# Designing a nanobody against a bacterial response regulator

How can a nanobody grip a largely helical surface where nonpolar side chains lie among acids and amides? Covering the nonpolar groups is favorable, but polar neighbors that lose their water need new partners. The target here is a bacterial two-component response regulator, possibly just one domain of it.

Target sequence: MRKFKSILLIDDDETSNFISEVIIKKLGITETISTVKNGVEALNFVSNNCTINCAPTCPQIIFLDLHMPVMDGFDFLKELKKQMPLYTQKFKIFVLSSSNNPADITKTKDFDVEGYIVKPLSQEKISMLLEDVA

Starting nanobody: QVQLQESGGGLVQAGGSLRLSCAASGSISRFNVMGWYRQAPGKQRELVAHSITESLTKYADSVKGRFTISRDNAKNTVYLQMNSLKPEDTAVYYCNAQIYYAGESPDSYWGQGTQVTVSS

Here is the predicted structure of the unmutated complex.
């Protein structure tokens, strides 16, 4: 199992974040898990931690919720592309959403995301994703 | 600490226009959400518009197509252009700023409000 330095959860749902943290910790795949609650917090976080000399807290994996207050997941992806057009060289983004709506799934294909995961996160789902991130 | 100063309110006839301004001073990070809320007598305060980034704005359905929010980041000022005003738009309009500091939840700041009155 590959080990990462940092994983970021972008989600306003505390229960979802708790479940995801438990699963990620159980797998022992990262040194640090950080959480932010909307797209503006997420942009602030990556701008501060993922500059030219990335801090150890710059995430290698991001789990992104779509439906959040202030700036939702789609708005975040649009703004991220504008501000960091080469972000795929720094981190991989997976959508982690309770929505199984085909329209949402299709819309994420307009962005440079690695995959779409329907909540809750599980050991099986992470293991399948890490097989592809090699 | 952030202070917000609103201006531009007043009395206008239905169909008229007003432009509100809100200047922010103090410790402003580059990640901030500025916007406008309004409160009519006997009603709850409601969102009118957010400027989330220079290019990302959101509006209440009741004002879409009539109101335009804009910002000048060099002056830390947000504007609300209100066209085709209706008596239903009569309210005290409050500026709001949500300031995102590194590693923290946002702090929320409010102006004192400016009265907009639209006569029929």
């Amino acid at each position: 199992m590959r080990k990462f330095k940092s994983i970021l959860l972008i989600d306003d749902d505390e229960t979802s974040n708790f479940i995801s943290e438990v699963i990620i910790k159980k797998l022992g795949i990262t040194e640090t898990i950080s959480t932010v609650k909307n797209g503006v917090e997420a942009l602030n976080f990556v701008s501060n931690n993922c500059t030219i000399n990335c801090a150890p807290t710059c995430p290698q994996i991001i789990f992104l919720d779509l439906h959040m207050p202030v700036m939702d997941g789609f708005d975040f992806l649009k703004e991220l592309k504008k501000q960091m057009p080469l972000y795929t060289q720094k981190f991989k983004i997976f959508v982690l959403s309770s929505s199984n709506n085909p329209a949402d799934i299709t819309k994420t294909k307009d962005f440079d995301v690695e995959g779409y995961i329907v909540k809750p996160l599980s050991q099986e789902k992470i293991s399948m994703l890490l097989e592809d991130v090699a | 600490q952030v202070q917000l100063q609103e201006s531009g309110g007043g009395l206008v006839q239905a169909g008229g226009s007003l432009r509100l301004s809100c200047a922010a001073s103090g410790s402003i990070s580059r990640f901030n959400v500025m916007g406008w809320y309004r409160q009519a007598p006997g009603k709850q305060r409601e969102l009118v518009a957010h400027s989330i980034t220079e290019s990302l704005t959101k509006y209440a359905d009741s004002v879409k197509g009539r109101f335009t929010i804009s910002r000048d980041n060099a002056k830390n000022t947000v504007y609300l252009q209100m066209n085709s005003l209706k008596p239903e738009d009569t309210a005290v309009y409050y500026c709001n700023a949500q300031i995102y500091y590194a590693g923290e939840s946002p702090d929320s700041y409010w102006g004192q409000g400016t009265q907009v009155t639209v006569s029929s």

All structures and outcomes are computed rather than measured, with each effect judged by comparing how predicted interfaces score. Residues are numbered sequentially along each chain, without an antibody numbering scheme.

## 1. Leucine 56 to isoleucine

This swap moves a side-chain branch in the binder's CDR2. The starting design, which is the current lead, has no reliable pose, so the partners of Leu56 are unknown. The candidate is inferior by the score. Its placement is also uncertain, leaving no contacts to explain why.

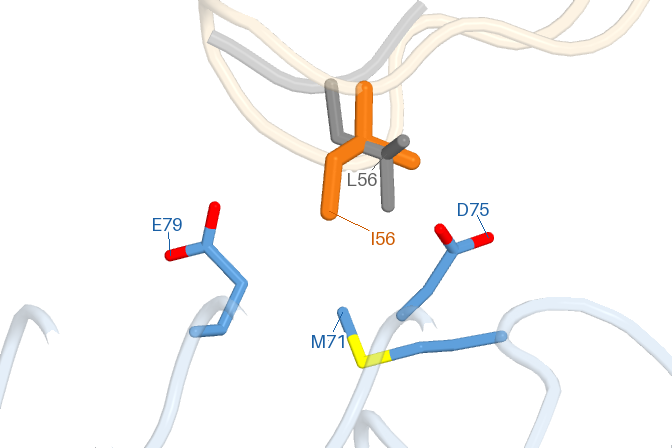
Leucine 56 to isoleucine, with the old side chain gray, the new one orange, and target Met71, Asp75 and Glu79 blue. Only one of the repeated predictions is pictured each time, with dashes for its possible hydrogen bonds; the text follows the consensus of the predictions, so the two can differ.

## 2. Leucine 56 to tyrosine

The same leucine becomes an aromatic residue with a hydroxyl group. Predicted affinity decreases. Again no dependable pose emerges, and the starting design stays.

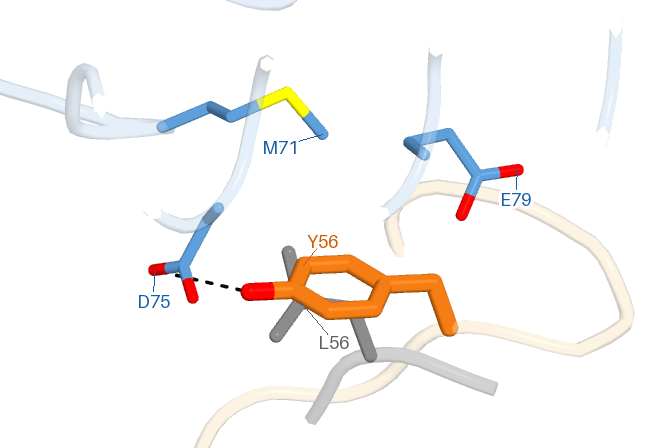
Leucine 56 to tyrosine, near target Met71, Asp75 and Glu79.

## 3. Isoleucine 52 to aspartate, leucine 56 to phenylalanine, proline 106 to methionine

CDR2 gains a charge and an aromatic ring, while CDR3 gives up a proline, all at positions without established contacts. The combination is predicted to be harmful. With the binding mode still unresolved, the cause is unknown.

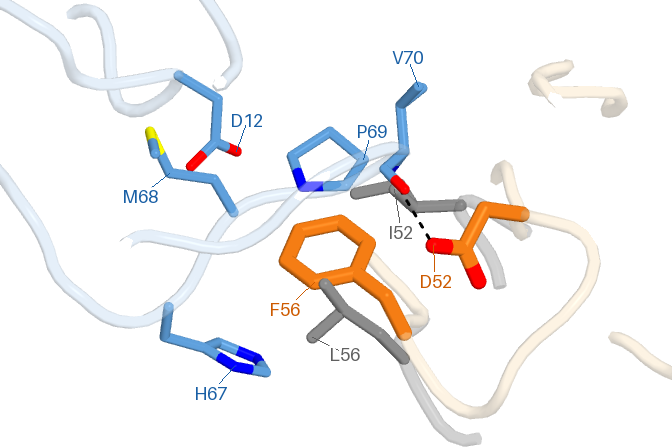
Leucine 56 to phenylalanine and isoleucine 52 to aspartate, with the old binder overlaid on the new pose near target His67, Met68 and Val70.

## 4. Serine 29 to leucine

A small polar CDR1 residue with no known partner becomes larger and nonpolar. Predicted affinity increases greatly, and this candidate becomes the current lead.

The nanobody now adopts a well-defined pose, with Leu29 resting against target Asn44. Leucine probably supplies packing surface that serine lacks, helping CDR1 settle on the helix.

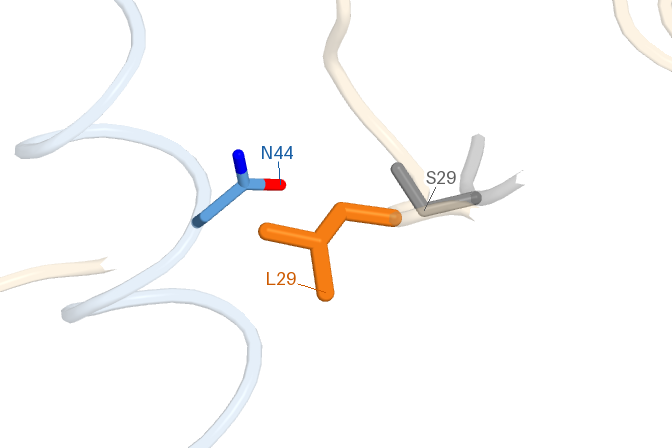
Serine 29 to leucine, beside target Asn44.

## 5. Threonine 53 to glutamine

Binder Thr53 in CDR2 lies against target Glu79. The glutamine candidate is far inferior by the score and loses the defined pose. A longer, more flexible side chain may fit poorly where compact threonine sits.

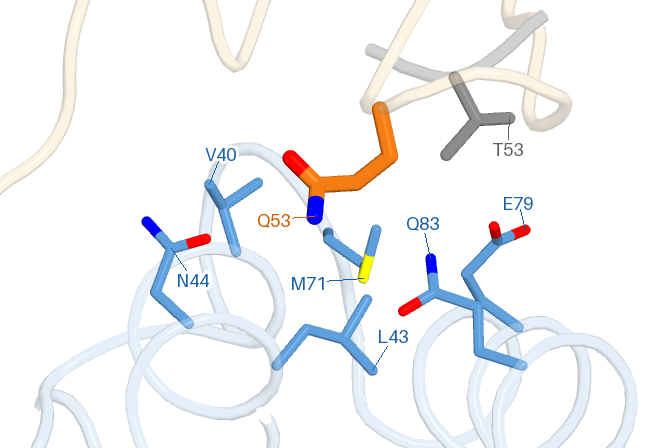
Threonine 53 to glutamine, with target Leu43, Met71, Glu79 and Gln83.

## 6. Leucine 29 to tyrosine

An aromatic ring replaces the binder leucine that meets target Asn44. The swap is predicted to be harmful. Tyr29 still touches Asn44, but a hydrogen bond from binder Ser55 to target Lys82 disappears. The bulkier ring may shift the nanobody enough to disturb another loop.

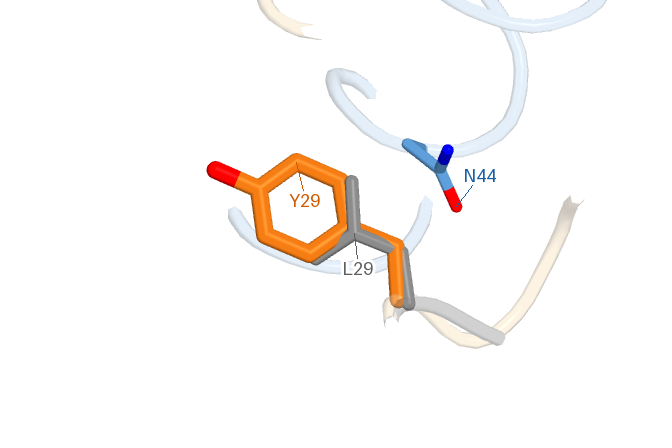
Leucine 29 to tyrosine, beside target Asn44.

## 7. Phenylalanine 31 to valine, threonine 53 to leucine, leucine 56 to proline

Binder Phe31 in CDR1 contacts target Leu43, Asn44 and Gln83, and its backbone hydrogen-bonds to Asn44. Binder Thr53 meets target Glu79, while Leu56 covers target Met71 and Asp75.

Predicted affinity decreases sharply, and the pose becomes uncertain. Losing the ring is a plausible cause, though either CDR2 swap could contribute.

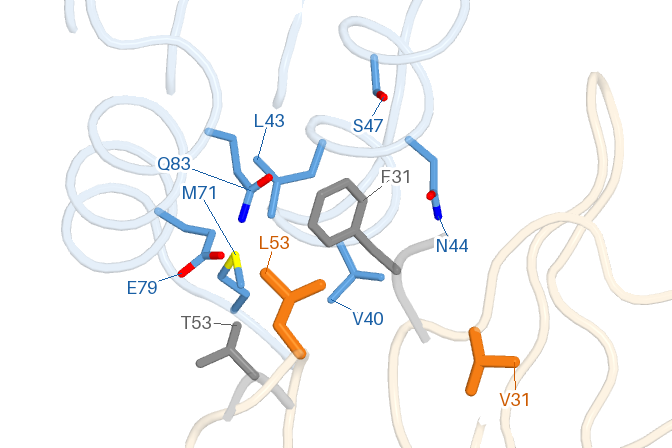
Phenylalanine 31 to valine and threonine 53 to leucine, overlaid on the earlier pose near target Leu43, Asn44, Glu79 and Gln83.

## 8. Glycine 103 to serine

Binder Gly103 in CDR3 only grazes target Glu41. Serine is predicted to be harmless, with no clear benefit. It makes the same faint contact, suggesting that the added hydroxyl finds no useful partner. The current lead keeps glycine.

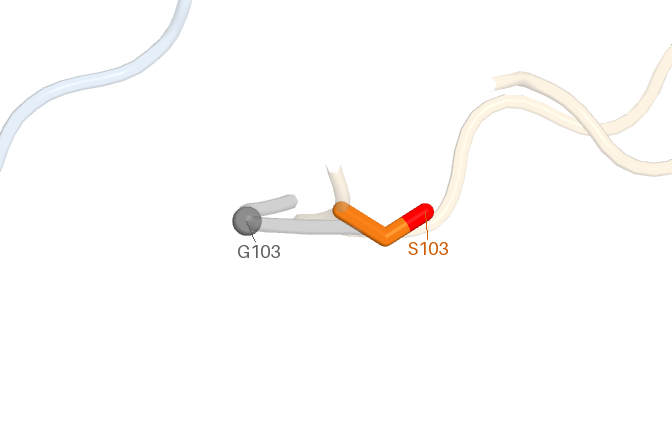
Glycine 103 to serine, with the old binder overlaid on the new pose and no target residue near enough to draw.

## 9. Alanine 102 to proline

Binder Ala102 in CDR3 brushes target Val36, Glu41 and Phe45. Proline is predicted to be helpful and is carried forward.

Pro102 packs against target Asn44 and Phe45, and two backbone hydrogen bonds appear: binder Tyr100 to target Asn44, and binder Gly103 to target Glu41. Proline restricts backbone rotation and may hold the loop in a shape that suits the helix. These gains apparently outweigh losing the bond from binder Ser55 to target Lys82.

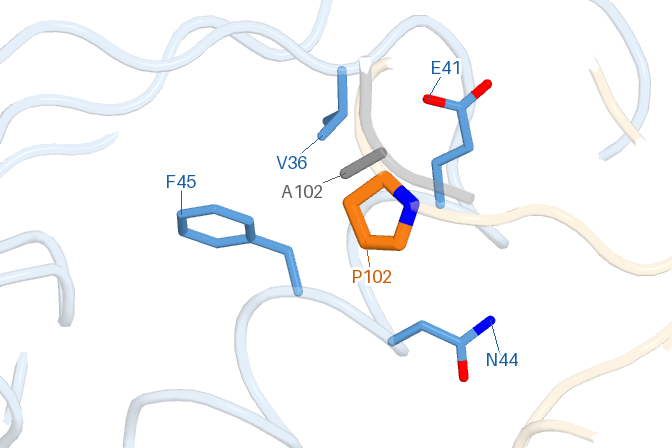
Alanine 102 to proline, among target Val36, Glu41, Asn44 and Phe45.

## 10. Phenylalanine 31 to glycine, isoleucine 52 to threonine, tyrosine 101 to glutamate

In the current lead, Phe31 sits against target Leu43, Asn44 and Gln83, Ile52 meets target Met71, and Tyr101 skims target Glu41. The candidate is far inferior by the score and cannot be placed reliably. Lost nonpolar surface and an acid introduced near Glu41 could both matter, but their effects cannot be separated.

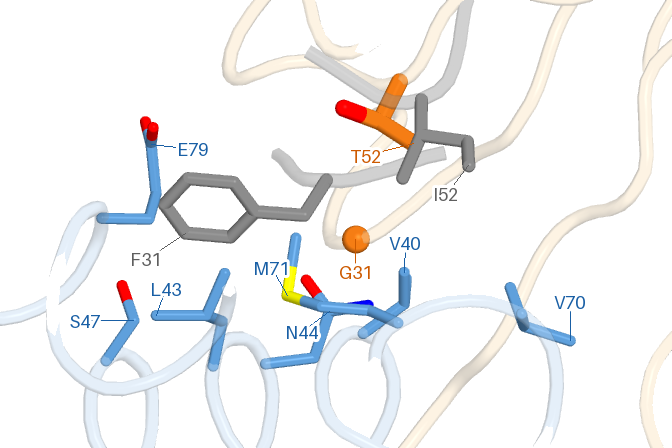
Phenylalanine 31 to glycine and isoleucine 52 to threonine, overlaid on the earlier pose near target Leu43, Asn44 and Met71.

## 11. Leucine 29 to tyrosine, valine 33 to isoleucine, tyrosine 100 to arginine

Binder Leu29 touches target Asn44, and Val33 just reaches target Val40 and Val70. Binder Tyr100 lies across target Val40, Glu41 and Val70.

Together the swaps are predicted to be very harmful, and no clear pose remains. Arginine may suit the two valines poorly, although tyrosine at position 29 is already unfavorable alone.

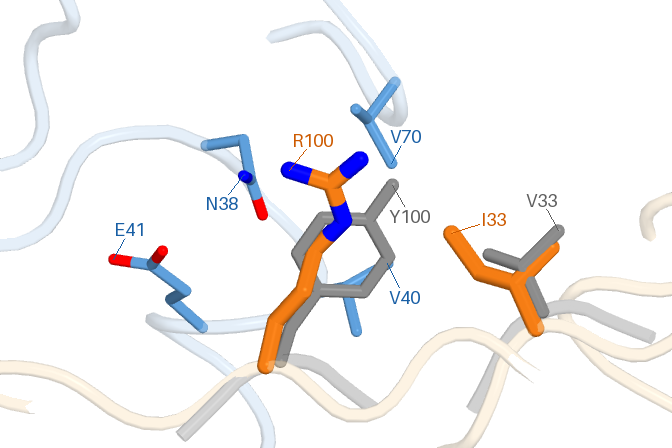
Tyrosine 100 to arginine and valine 33 to isoleucine, near target Val40, Glu41 and Val70.

## 12. Phenylalanine 31 to alanine, tyrosine 101 to leucine, glycine 103 to leucine

Binder Phe31 covers target Leu43, Asn44 and Gln83. Target Glu41 receives a light touch from binder Tyr101 and a backbone hydrogen bond from binder Gly103. Predicted affinity decreases steeply, and the placement is again unreliable. This fits a need for Phe31, but replacing flexible glycine could also strain CDR3.

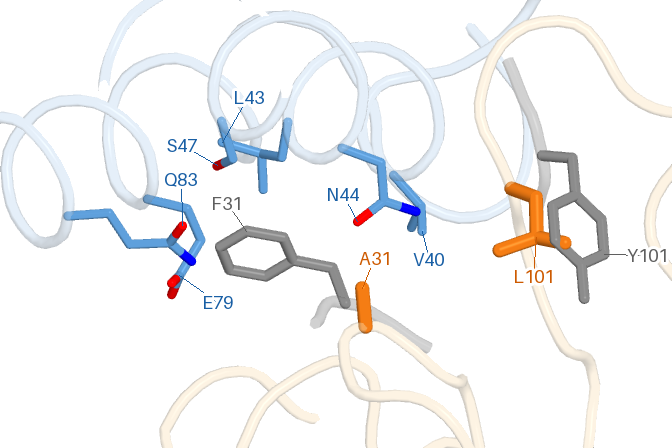
Phenylalanine 31 to alanine and tyrosine 101 to leucine, with target Leu43, Asn44 and Gln83.

## 13. Threonine 53 to isoleucine

Binder Thr53, next to target Glu79, keeps its branched shape but trades its hydroxyl for more hydrocarbon. The result is inferior by the score. Ile53 reaches target Met71 as well as Glu79, so the contacts do not explain the decline. As with glutamine, extra size may be unwelcome here.

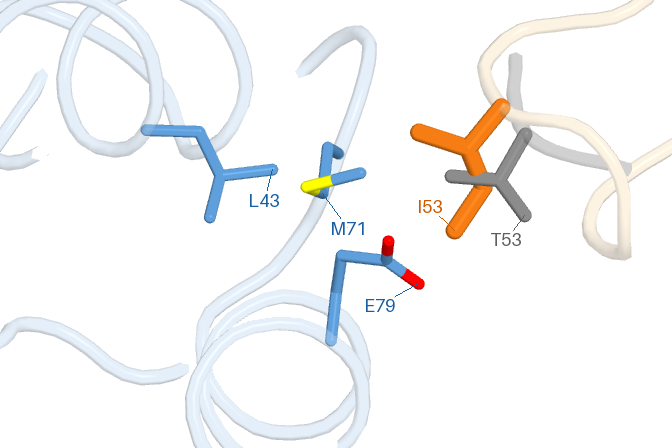
Threonine 53 to isoleucine, near target Leu43, Met71 and Glu79.

## 14. Leucine 56 to isoleucine, threonine 57 to proline, tyrosine 101 to arginine

Binder Leu56 rests on target Asp75, Thr57 has no consistent partner, and Tyr101 grazes target Glu41. Predicted affinity increases, and all three swaps enter the current lead.

Contacts at these positions stay the same, but binder Ser55 gains hydrogen bonds to target Glu79 and Lys82, while binder Thr53 leaves Glu79. CDR2 may be reshaped, and arginine may complement the nearby acid. No single swap can be credited, and isoleucine alone is unfavorable in the starting design.

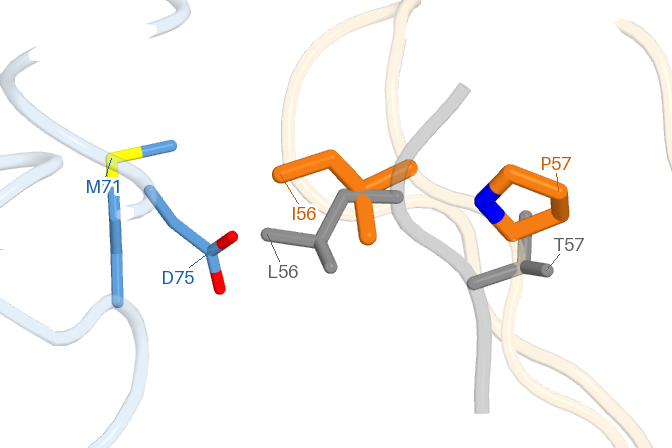
Leucine 56 to isoleucine and threonine 57 to proline, near target Met71 and Asp75.

## 15. Tyrosine 100 to serine

Binder Tyr100 spans target Val40, Glu41 and Val70, with its backbone bonded to target Asn44. Shrinking it is predicted to be very harmful.

Ser100 keeps only the Glu41 contact. Binder Pro102 also parts from Asn44, and binder Gly103 loses its hydrogen bond to Glu41. The ring therefore seems both to cover the valines and to support the surrounding loop.

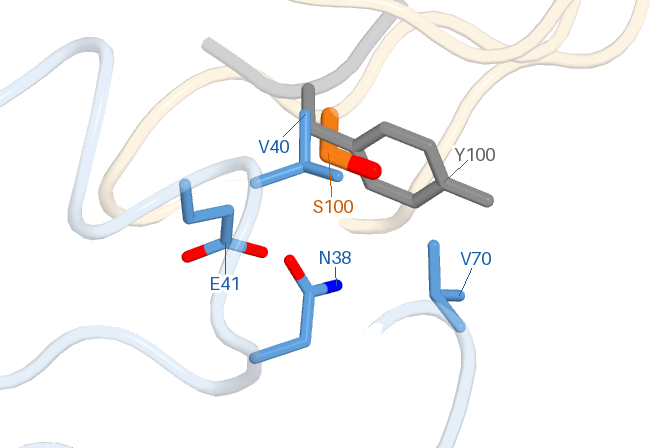
Tyrosine 100 to serine, with target Asn38, Val40, Glu41 and Val70.

## 16. Leucine 29 to tryptophan, proline 102 to phenylalanine, glycine 103 to alanine

Three binder residues grow: Leu29 on target Asn44, Pro102 on target Asn44 and Phe45, and Gly103, bonded to target Glu41. By the score, this candidate is far inferior.

Both aromatic residues keep the old partners, and Phe102 adds target Asn48, but Ala103 makes no lasting contact. Altered loop geometry may cost more than the extra packing returns, though the swaps' separate roles are unresolved.

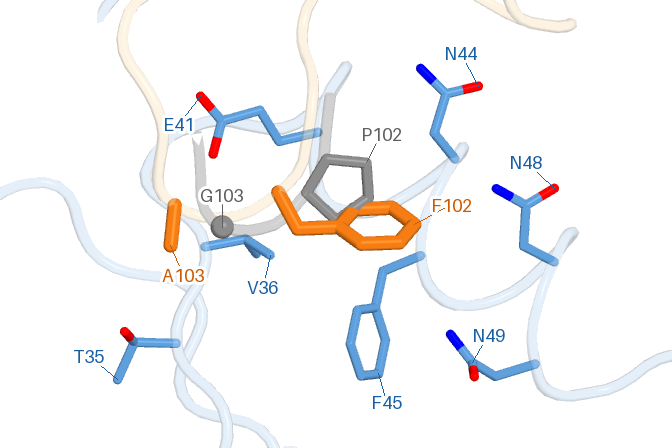
Proline 102 to phenylalanine and glycine 103 to alanine, near target Glu41, Asn44, Phe45 and Asn48.

## 17. Phenylalanine 31 to isoleucine, tyrosine 100 to phenylalanine, arginine 101 to tyrosine

Binder Phe31 meets target Leu43, Asn44 and Gln83, Tyr100 covers target Val40, Glu41 and Val70, and Arg101 brushes Glu41. Predicted affinity decreases greatly, leaving no trustworthy pose. Every candidate lacking Phe31 shares this result, but the lost hydroxyl at position 100 or charge at 101 may also count.

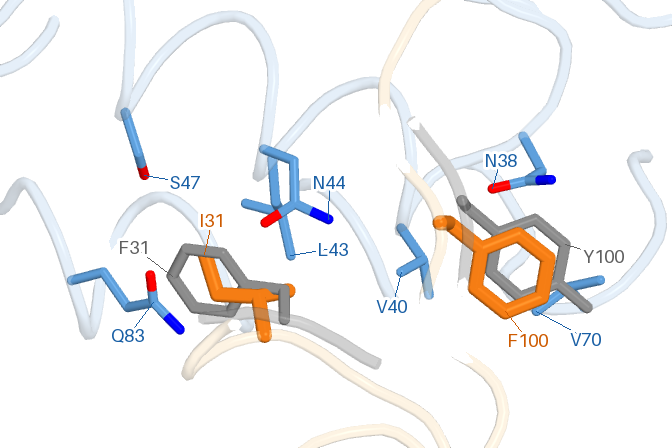
Tyrosine 100 to phenylalanine and phenylalanine 31 to isoleucine, with target Val40, Leu43, Asn44, Val70 and Gln83.

## 18. Proline 102 to serine

Binder Pro102, against target Asn44 and Phe45, becomes polar and more flexible. The swap is predicted to be harmful. Like the original alanine, Ser102 only skims target Val36, Glu41 and Phe45, and binder Tyr100 loses its backbone bond to Asn44. This reversal supports the idea that proline organizes CDR3.

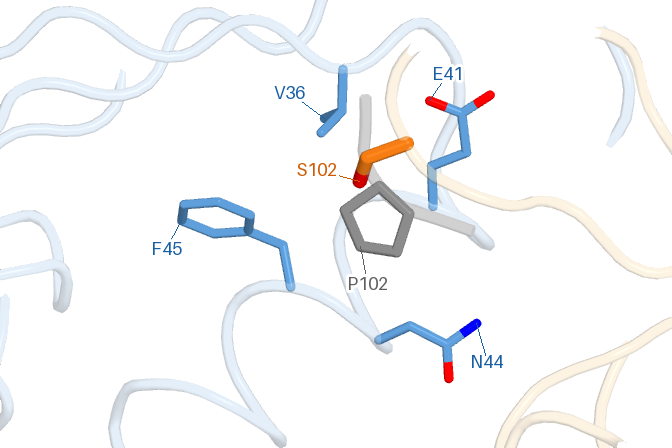
Proline 102 to serine, among target Val36, Glu41, Asn44 and Phe45.

## What the predictions favor

The best design overall is candidate 14, far superior to the start by the score and with a confidently modelled interface. It carries the new residues Leu29, Ile56, Pro57, Arg101 and Pro102.

Final nanobody: QVQLQESGGGLVQAGGSLRLSCAASGSILRFNVMGWYRQAPGKQRELVAHSITESIPKYADSVKGRFTISRDNAKNTVYLQMNSLKPEDTAVYYCNAQIYRPGESPDSYWGQGTQVTVSS

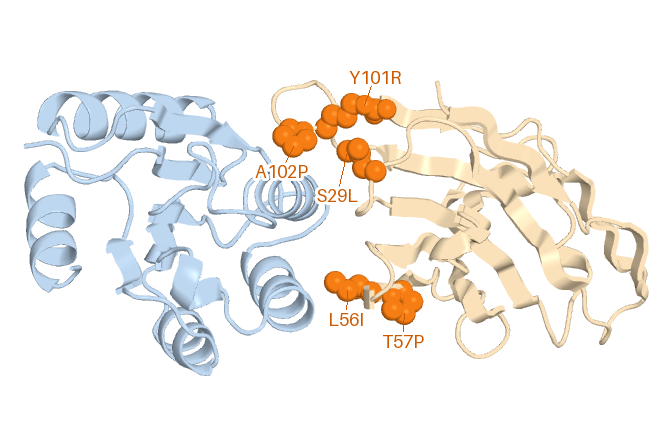
The final complex, with the target pale blue, the binder pale orange, and side chains that differ from the start as orange spheres.

The predictions favor a binder that surrounds target Asn44 with packing and backbone hydrogen bonds. In CDR1, that means medium-sized, nonpolar Leu29 and probably aromatic Phe31, although the latter is never swapped alone. Binder Arg30 adds a hydrogen bond to target Gln83. In CDR3, the favored arrangement is the Tyr100 ring over target Val40 and Val70, rigid Pro102 against target Asn44 and Phe45, and the backbone of small Gly103 bonded to target Glu41.

CDR2 supplies mixed chemistry: nonpolar Ile52 and Ile56 meet target Met71 and Asp75, respectively, while polar Ser55 bonds to target Glu79 and Lys82. Binder Ile56, Pro57 and Arg101 are supported only as a set.

The predictions argue against shrinking binder positions 31 or 100, enlarging 53, putting an aromatic ring at 29, or giving up proline at 102. On this surface, loop shapes that bring hydrogen-bond partners together appear to matter more than simply touching additional residues.